# A nanobody against 1,4-dihydroxy-6-naphthoate synthase

The target is 1,4-dihydroxy-6-naphthoate synthase from Bacillales, possibly a single domain of it. Its site combines helical surfaces, both polar and hydrophobic, with neighbouring loops. All structures and binding outcomes here are computed, and none comes from an experiment.

Target sequence: MESQYDLFTKIFLDTDQEKTSVVETVSMIAKGSVTGSTILTEQAEIFIFNNGDFFEEKRNQGSDEFLYYRYYLDIEPIEDVDEKVYIAEISKLLAKLWDSGFKAIASCDFEDEFPRKGGYNFEER

Starting nanobody: DVQLQESGGGLVQAGGSLRLSCAASGSLLSMIAVGWWRQAPGKEREFVARITSRGTTYLADSVKGRFTISIDSAENTLALQMNRLKPEDTAVYYCFAVGDQTYWGQGTQVTVSS

Structure prediction before any mutation:
């Protein structure tokens, strides 16, 4: 049965913590192994980047504020991952990021499958 | 299944201090992260502070320099020391712990009078 989605997932993430602290925290939440700014889990590789569009004055303003967050995560599924397992694990990651106090918004083909449609501020939209 | 119970809330004048505690039925150091959220009447909940199992702390901008978060491993309690309290800090404070799932306490009221 062919996959229904492109599983590539982007999570925009905002915090004033330094990138190394973000990598550490995300790796603990995702139960992954760290190499540099890359985290390998059983379902995915998570790449953590500085967002070149980061802008302090805009990251807390408006429905598109996520475009100006400090970081983003690019998440790529491992070869032959079960789609439902992958989506469930990213959903858990997103929820734990929110519970830990991060502003996090997911962008992908299946964001409607996530709690709060992938956005910590869903109800404000 | 982890049970969390907050204590130490109360009424305090602006400029005063308060120390909240959170007792857990399971080891706090086995959690990925533990911390505090708060919710004022009619407002959405607001993140306050977290500390990870590796000791990394993060505090919201609104409380940096005034609040301190710590774990007492011997007593298995999480603490929030709140100094220079402002009326804007008035809220119900909830302890949380992130592990296999997220656990929440029932909340403790903090009221800061002007």
């Amino acid at each position: 049965m062919e996959s229904q989605y492109d599983l590539f997932t982007k999570i925009f993430l905002d915090t004033d913590q330094e990138k190394t602290s973000v990598v550490e925290t995300v790796s603990m939440i995702a139960k992954g192994s760290v190499t540099g700014s890359t985290i390998l889990t059983e379902q995915a590789e998570i790449f953590i980047f500085n967002n070149g569009d980061f802008f302090e004055e805009k990251r807390n303003q408006g429905s598109d504020e996520f475009l100006y967050y400090r970081y983003y995560l690019d998440i790529e599924p491992i070869e032959d991952v079960d789609e439902k397992v992958y989506i469930a694990e990213i959903s858990k990651l997103l929820a734990k990021l929110w519970d830990s106090g991060f502003k996090a918004i997911a962008s992908c083909d299946f964001e409607d499958e996530f709690p709060r449609k992938g956005g910590y501020n869903f109800e404000e939209r | 299944d982890v049970q969390l119970q907050e204590s130490g809330g109360g009424l305090v004048q602006a400029g005063g201090s308060l120390r909240l505690s959170c007792a857990a039925s399971g080891s706090l150091l086995s959690m990925i992260a533990v911390g505090w959220w708060r919710q004022a009447p009619g407002k959405e909940r607001e993140f306050v502070a977290r500390i990870t199992s590796r000791g990394t702390t993060y505090l919201a901008d609104s409380v940096k320099g005034r609040f301190t978060i710590s774990i007492d491993s011997a007593e298995n309690t999480l603490a929030l020391q709140m100094n220079r309290l402002k009326p804007e800090d008035t809220a119900v404070y909830y302890c949380f712990a992130v592990g296999d799932q997220t656990y929440w306490g029932q909340g403790t009221q903090v009221t800061v009078s002007s």

Numbering runs sequentially along each chain and follows no antibody scheme. The site includes target helix residues E24, M28, I29, K96, D99 and S100, and loop residues D16, Q17, G101 and F102. The nanobody meets it with its framework and its binding loops, CDR1, CDR2 and CDR3. Each step mutates the parent, the best nanobody so far, and is compared with it.

## 1. S53→I + F96→Y

The predicted effect is strongly negative, and no reliable binding pose emerges. In the parent, CDR2's S53 grazes target M28, while CDR3's F96 rests against target S100. Added bulk at 53 or a poorly accommodated hydroxyl at 96 could be responsible.

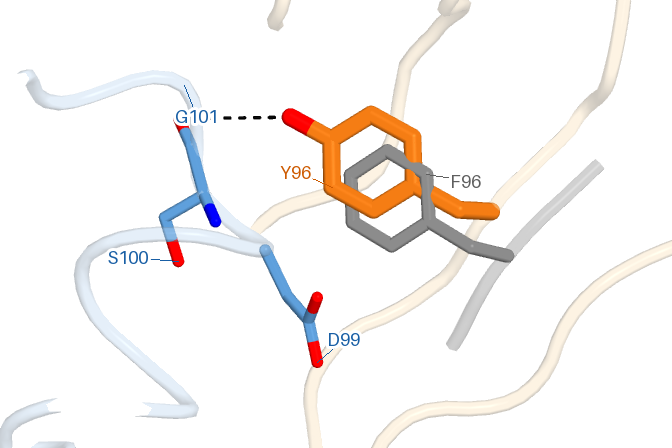
F96→Y near target D99, S100 and G101, with the old side chain gray, the new one orange and target residues blue. In every panel, a dashed line is a polar contact in that particular model; the discussion ignores those that don't recur across predictions.

## 2. T56→L + V98→M

The modelled interface improves, and this design becomes the parent. In CDR2, L56 trades threonine's hydrogen bond to target E24 for packing against target S21. In CDR3, the longer, flexible M98 keeps valine's contact with target K96 and also reaches target D99. Binder D100 gains a backbone hydrogen bond to target K96, while binder F96 eases away from target S100. Better packing plausibly outweighs the losses, though neither mutation can be credited alone.

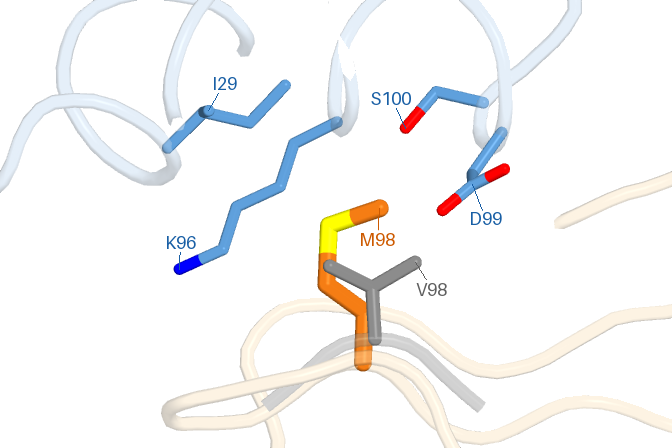
V98→M with target I29, K96, D99 and S100.

## 3. S30→D + R54→S

Computed binding goes up, so both mutations carry forward. CDR1 position 30 has no lasting target contact before or after. In CDR2, R54's salt bridge to target E24 and packing on target M28 give way to a serine hydrogen bond with E24. Binder L56 now also lies against E24, so the shorter side chain may let the loop settle closer.

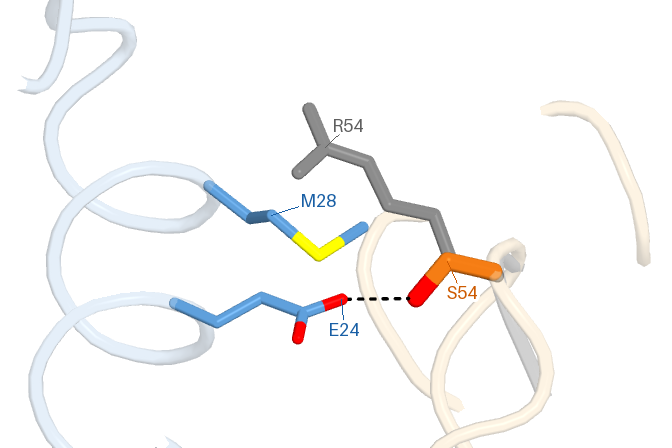
R54→S beside target E24 and M28.

## 4. R50→Q + M98→Y

This pair underperforms badly in silico, leaving the nanobody's placement uncertain. The parent's R50, in CDR2, hydrogen-bonds to target Q17 and the S100 backbone, and packs against target S100 and F102. Glutamine may be too short to span them, and a rigid tyrosine may not fit where M98 lies along target K96 and D99.

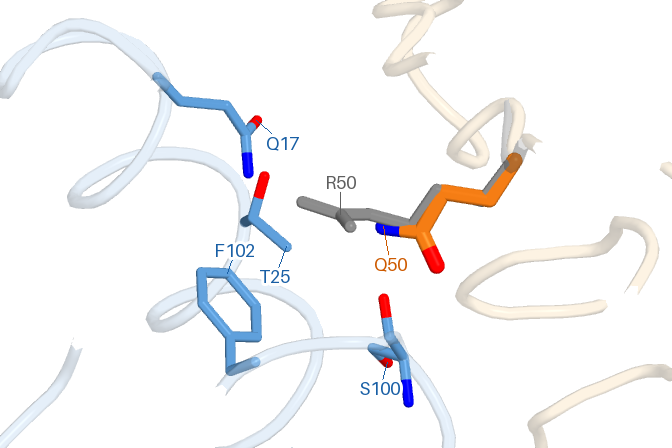
R50→Q overlaid on the parent's pose, with target Q17, T25, S100 and F102.

## 5. S53→M + F96→L

The modelled interface deteriorates sharply, with no dependable pose. Binder S53 only brushes target M28, and binder F96 only brushes target D99, so lost contacts explain little. The ring may instead help support CDR3.

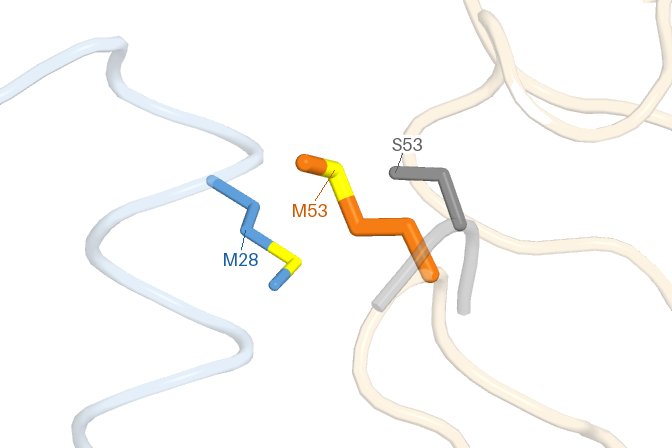
S53→M next to target M28.

## 6. T52→V + D100→E

These conservative mutations are expected to hurt greatly, and no convincing complex forms in the model. CDR2's T52 packs against target M28 in the parent, and CDR3's D100 forms a salt bridge with target K31. Valine keeps the shape but loses a hydroxyl, while glutamate keeps the charge but may misplace it.

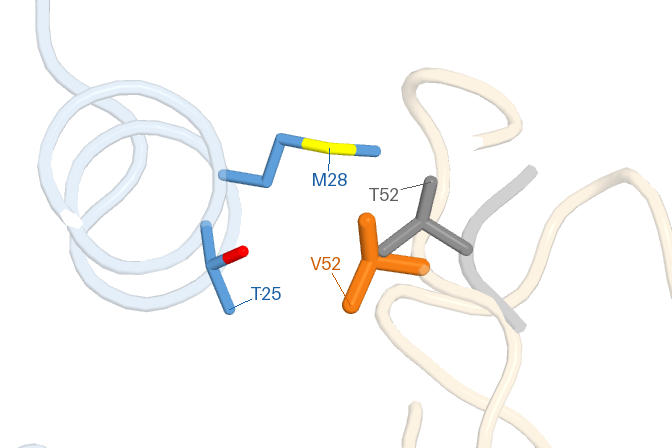
T52→V superimposed on the parent's pose, near target T25 and M28.

## 7. S54→G + F96→L

Computed binding drops steeply, and the pose is unresolved. Glycine removes the hydroxyl that bonds to target E24 and may loosen CDR2. F96→L also features in step 5, making it a suspect despite the ring's marginal contact with target D99.

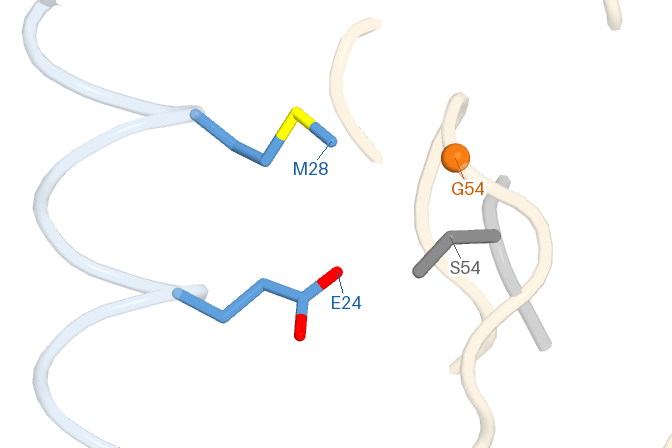
S54→G with target E24 and M28.

## 8. I32→H + S54→N

The predicted effect is severely negative, with no trustworthy pose. CDR1's I32 normally sits against target M28 and I29, a hydrophobic patch that probably suits polar histidine poorly. Asparagine can hydrogen-bond, but may not reproduce S54's link to target E24.

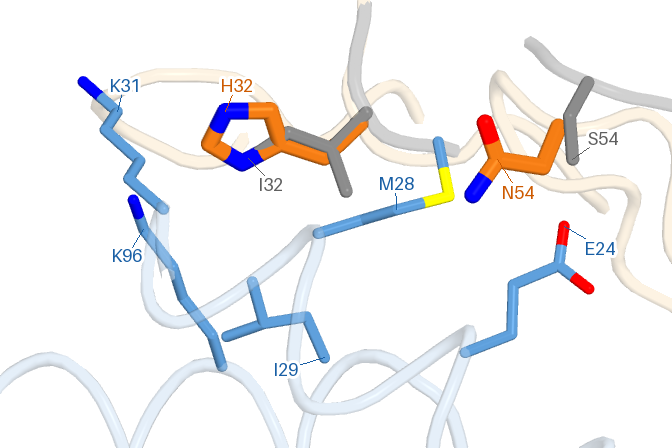
I32→H + S54→N laid over the parent's pose, with target E24, M28, I29, K31 and K96.

## 9. L56→R + M98→I

The variant underperforms by a wide margin in silico and finds no clear placement. Arginine puts a long, charged group where L56 packs against target S21 and E24. Isoleucine branches near the backbone and may lack M98's reach along target K96 and D99.

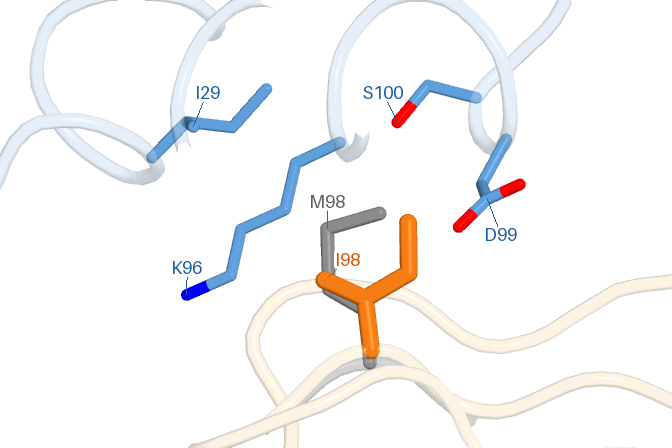
M98→I among target I29, K96, D99 and S100.

## 10. Y58→T + M98→E

A large fall in computed binding leaves the pose in doubt. Threonine removes the CDR2 ring that covers target Q17. Glutamate at 98 could pair with target K96, but would also bring negative charge near target D99, where methionine packs without repulsion.

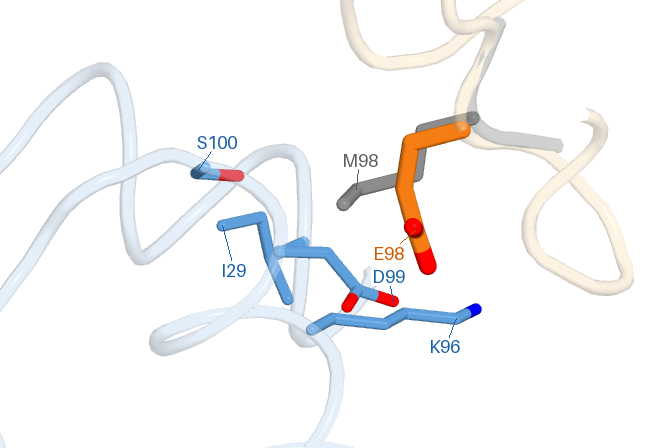
M98→E placed on the parent's pose, with target I29, K96, D99 and S100.

## 11. T52→K + Y58→L

The modelled interface deteriorates drastically, and no firm pose remains. Lysine introduces charge where T52 meets the hydrophobic target M28. Leucine lacks the flat face that Y58 presents to target Q17. Either could unsettle CDR2.

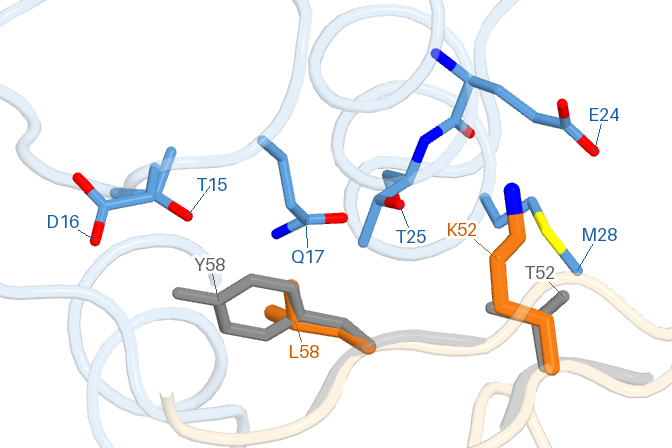
T52→K + Y58→L overlaid on the parent's pose, with target T15, D16, Q17, E24, T25 and M28.

## 12. I32→L + S53→D

This combination is expected to hurt considerably and yields no credible pose. Leucine preserves I32's hydrophobicity but changes the shape offered to target M28 and I29. Aspartate adds charge where S53 skims M28, so either shape or polarity could be at fault.

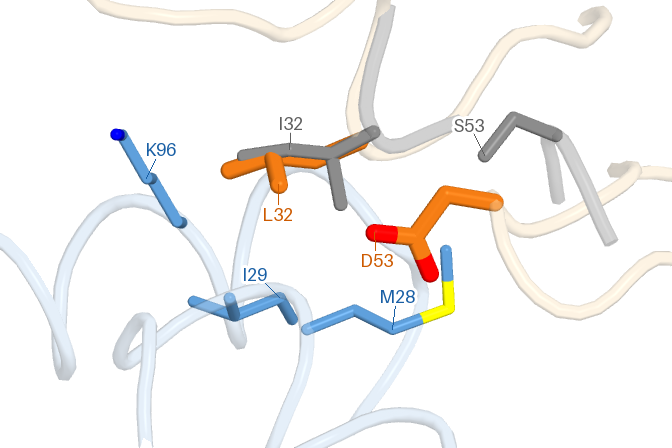
I32→L + S53→D superimposed on the parent's pose, with target M28, I29 and K96.

## 13. L29→S + A33→I

The new design outperforms the parent in silico and replaces it. Neither original CDR1 residue contacts the target steadily, and nor does S29. I33, however, reaches target I29, plausibly extending the hydrophobic contact beside binder I32. Binder Y58 gains a hydrogen bond to the backbone of target D16, while binder M98 loses its packing on target D99. I33 offers the more direct explanation, but the serine may contribute.

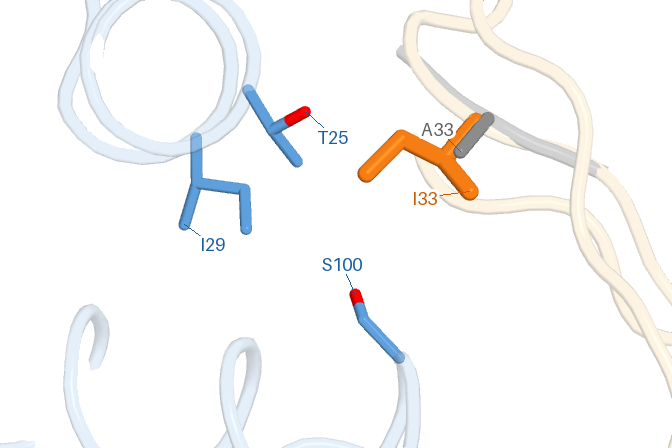
A33→I with target T25, I29 and S100.

## 14. Y58→R + F96→H

Computed binding goes down heavily, with no settled pose. The parent's Y58 packs against target D16 and Q17 and bonds to the D16 backbone, a fit that arginine may not match despite its complementary charge. Histidine makes position 96 more polar, where phenylalanine lightly touches target D99 and S100.

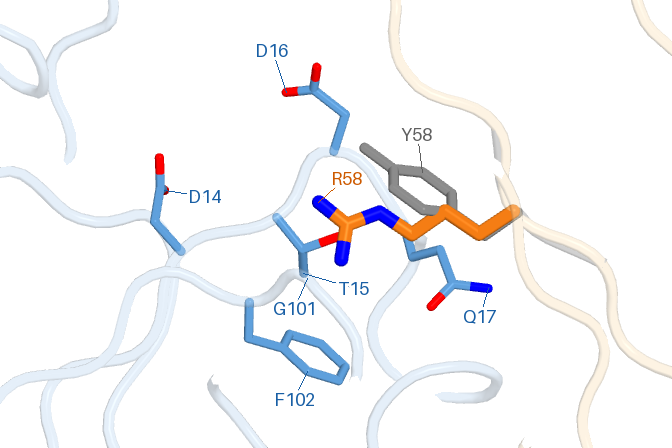
Y58→R on the parent's pose, with target D14, T15, D16, Q17, G101 and F102.

## 15. S54→R + F96→L

The predicted effect is strongly negative, although a pose is retained. R54 regains its salt bridge to target E24 and packs on E24 and M28. Binder L96 and M98 now press against target D99, but binder T102 loses its hydrogen bond to that aspartate and framework W104 loses its packing there. Disruption around D99 may drive the decline, though the returning arginine could share the blame.

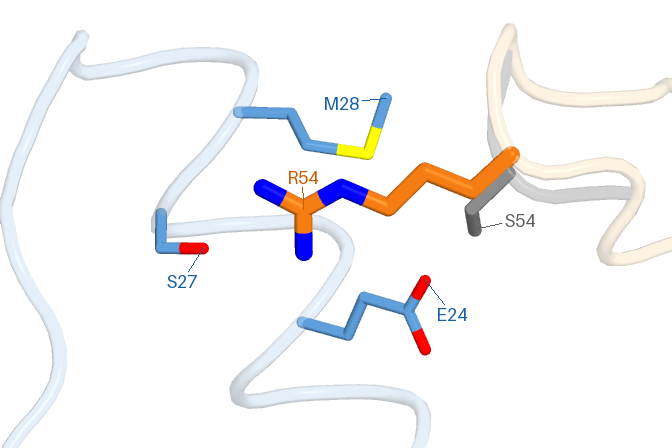
S54→R beside target E24, S27 and M28.

## 16. T52→I + S53→N

Computed binding is essentially unchanged, and the parent stays. I52 extends threonine's contact with target M28 to target E24 and T25. N53 packs against M28 more fully than serine, and binder F96 again rests on target S100. The extra contacts bring no net predicted benefit, but show that T52's hydroxyl is dispensable in this pairing.

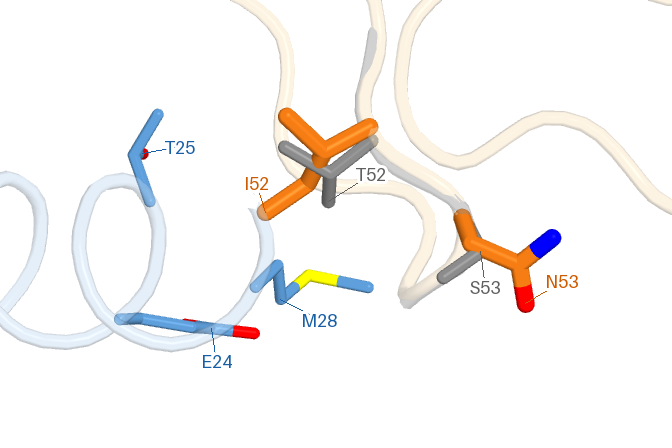
T52→I + S53→N with target E24, T25 and M28.

## 17. S54→D + T57→S

The predicted effect is roughly neutral, so neither mutation is kept. D54 replaces the hydrogen bond to target E24 with a nearby like charge, and binder I32 loses contact with target M28. CDR2 position 57 just grazes target Q17 either way. The contacts do not explain this tolerance, which suggests that the bond to E24 is not essential.

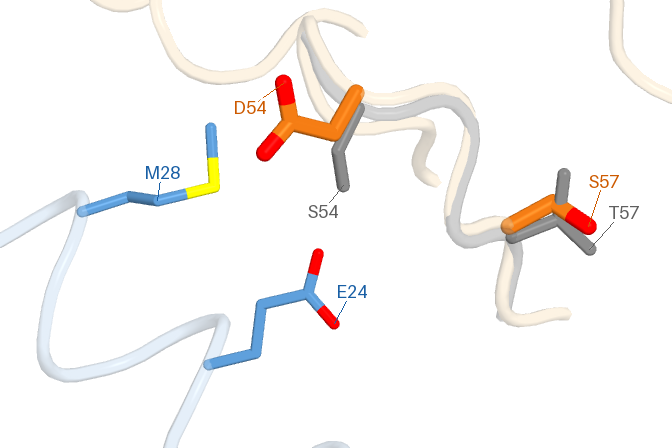
S54→D + T57→S near target E24 and M28.

## 18. Y58→K + T102→I

The modelled interface deteriorates greatly, and the pose becomes unreliable. Lysine removes Y58's ring from target D16 and Q17. In CDR3, isoleucine lacks the hydroxyl with which T102 bonds to target D99, possibly leaving that carboxylate short of a partner.

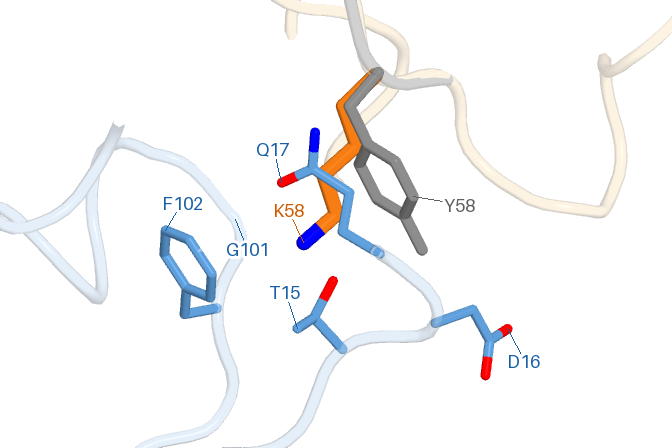
Y58→K laid over the parent's pose, with target T15, D16, Q17, G101 and F102.

## 19. Y58→K + T102→H

Again the variant underperforms severely in silico, with no assured pose. Histidine could hydrogen-bond to target D99, but is bulkier than T102. Because Y58→K is shared with step 18, losing the tyrosine's contacts with target D16 and Q17 could account for both results.

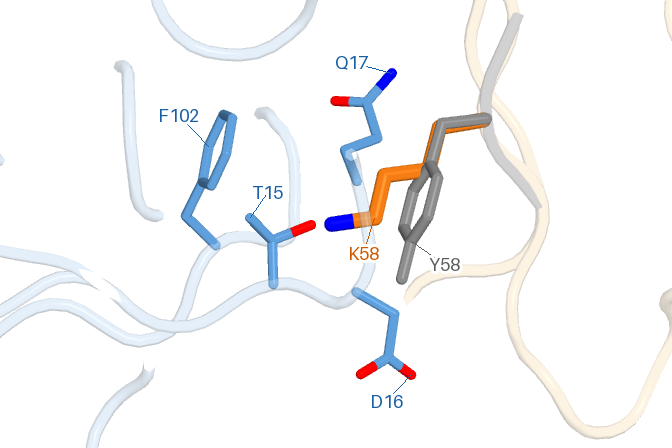
Y58→K overlaid on the parent's pose, with target T15, D16, Q17 and F102.

## The resulting design

The best design comes from step 13 and carries L29→S + S30→D + A33→I + R54→S + T56→L + V98→M. It far outperforms the starting nanobody in silico, and its interface is modelled with confidence.

Final sequence: DVQLQESGGGLVQAGGSLRLSCAASGSLSDMIIVGWWRQAPGKEREFVARITSSGLTYLADSVKGRFTISIDSAENTLALQMNRLKPEDTAVYYCFAMGDQTYWGQGTQVTVSS

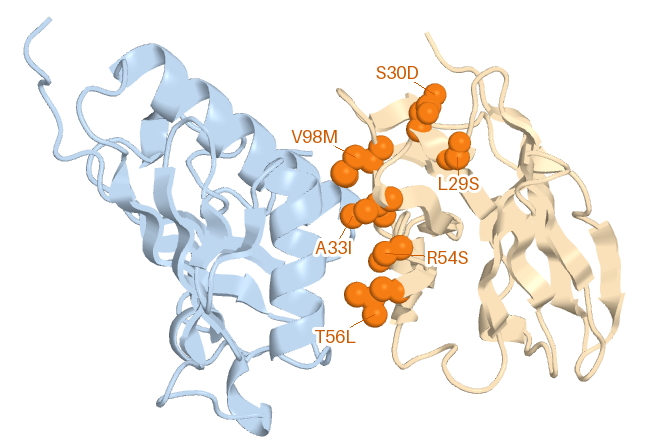
The final complex, with the target pale blue, the nanobody pale orange and side chains that differ from the start as orange spheres.

## What the target asks of a binder

The predictions favor hydrophobic packing on the target's M28 and I29, supplied by binder I32 and I33, with threonine or isoleucine at 52. They also favor leucine at 56 against target S21 and a small residue at 54, where serine can bond to target E24.

Around target D99, S100 and G101, the favored design retains framework W37, F47 and W104 and the hydrogen bond from binder T102. Binder R50 spans target Q17, S100 and F102, and binder Y58 covers target D16 and Q17. A flexible methionine at 98 lies against target K96, which also bonds to the backbone of binder G99 and D100. The D100 side chain pairs with target K31.

Above all, the predictions argue against replacing binder Y58 or F96, since every variant doing so fares much worse. Replacing I32, R50, M98 or T102 also looks risky, as does positive charge at 52 or 56. Mutations always come in pairs here, so these preferences remain inferences. Neither added contacts nor complementary charges guarantee better predicted binding.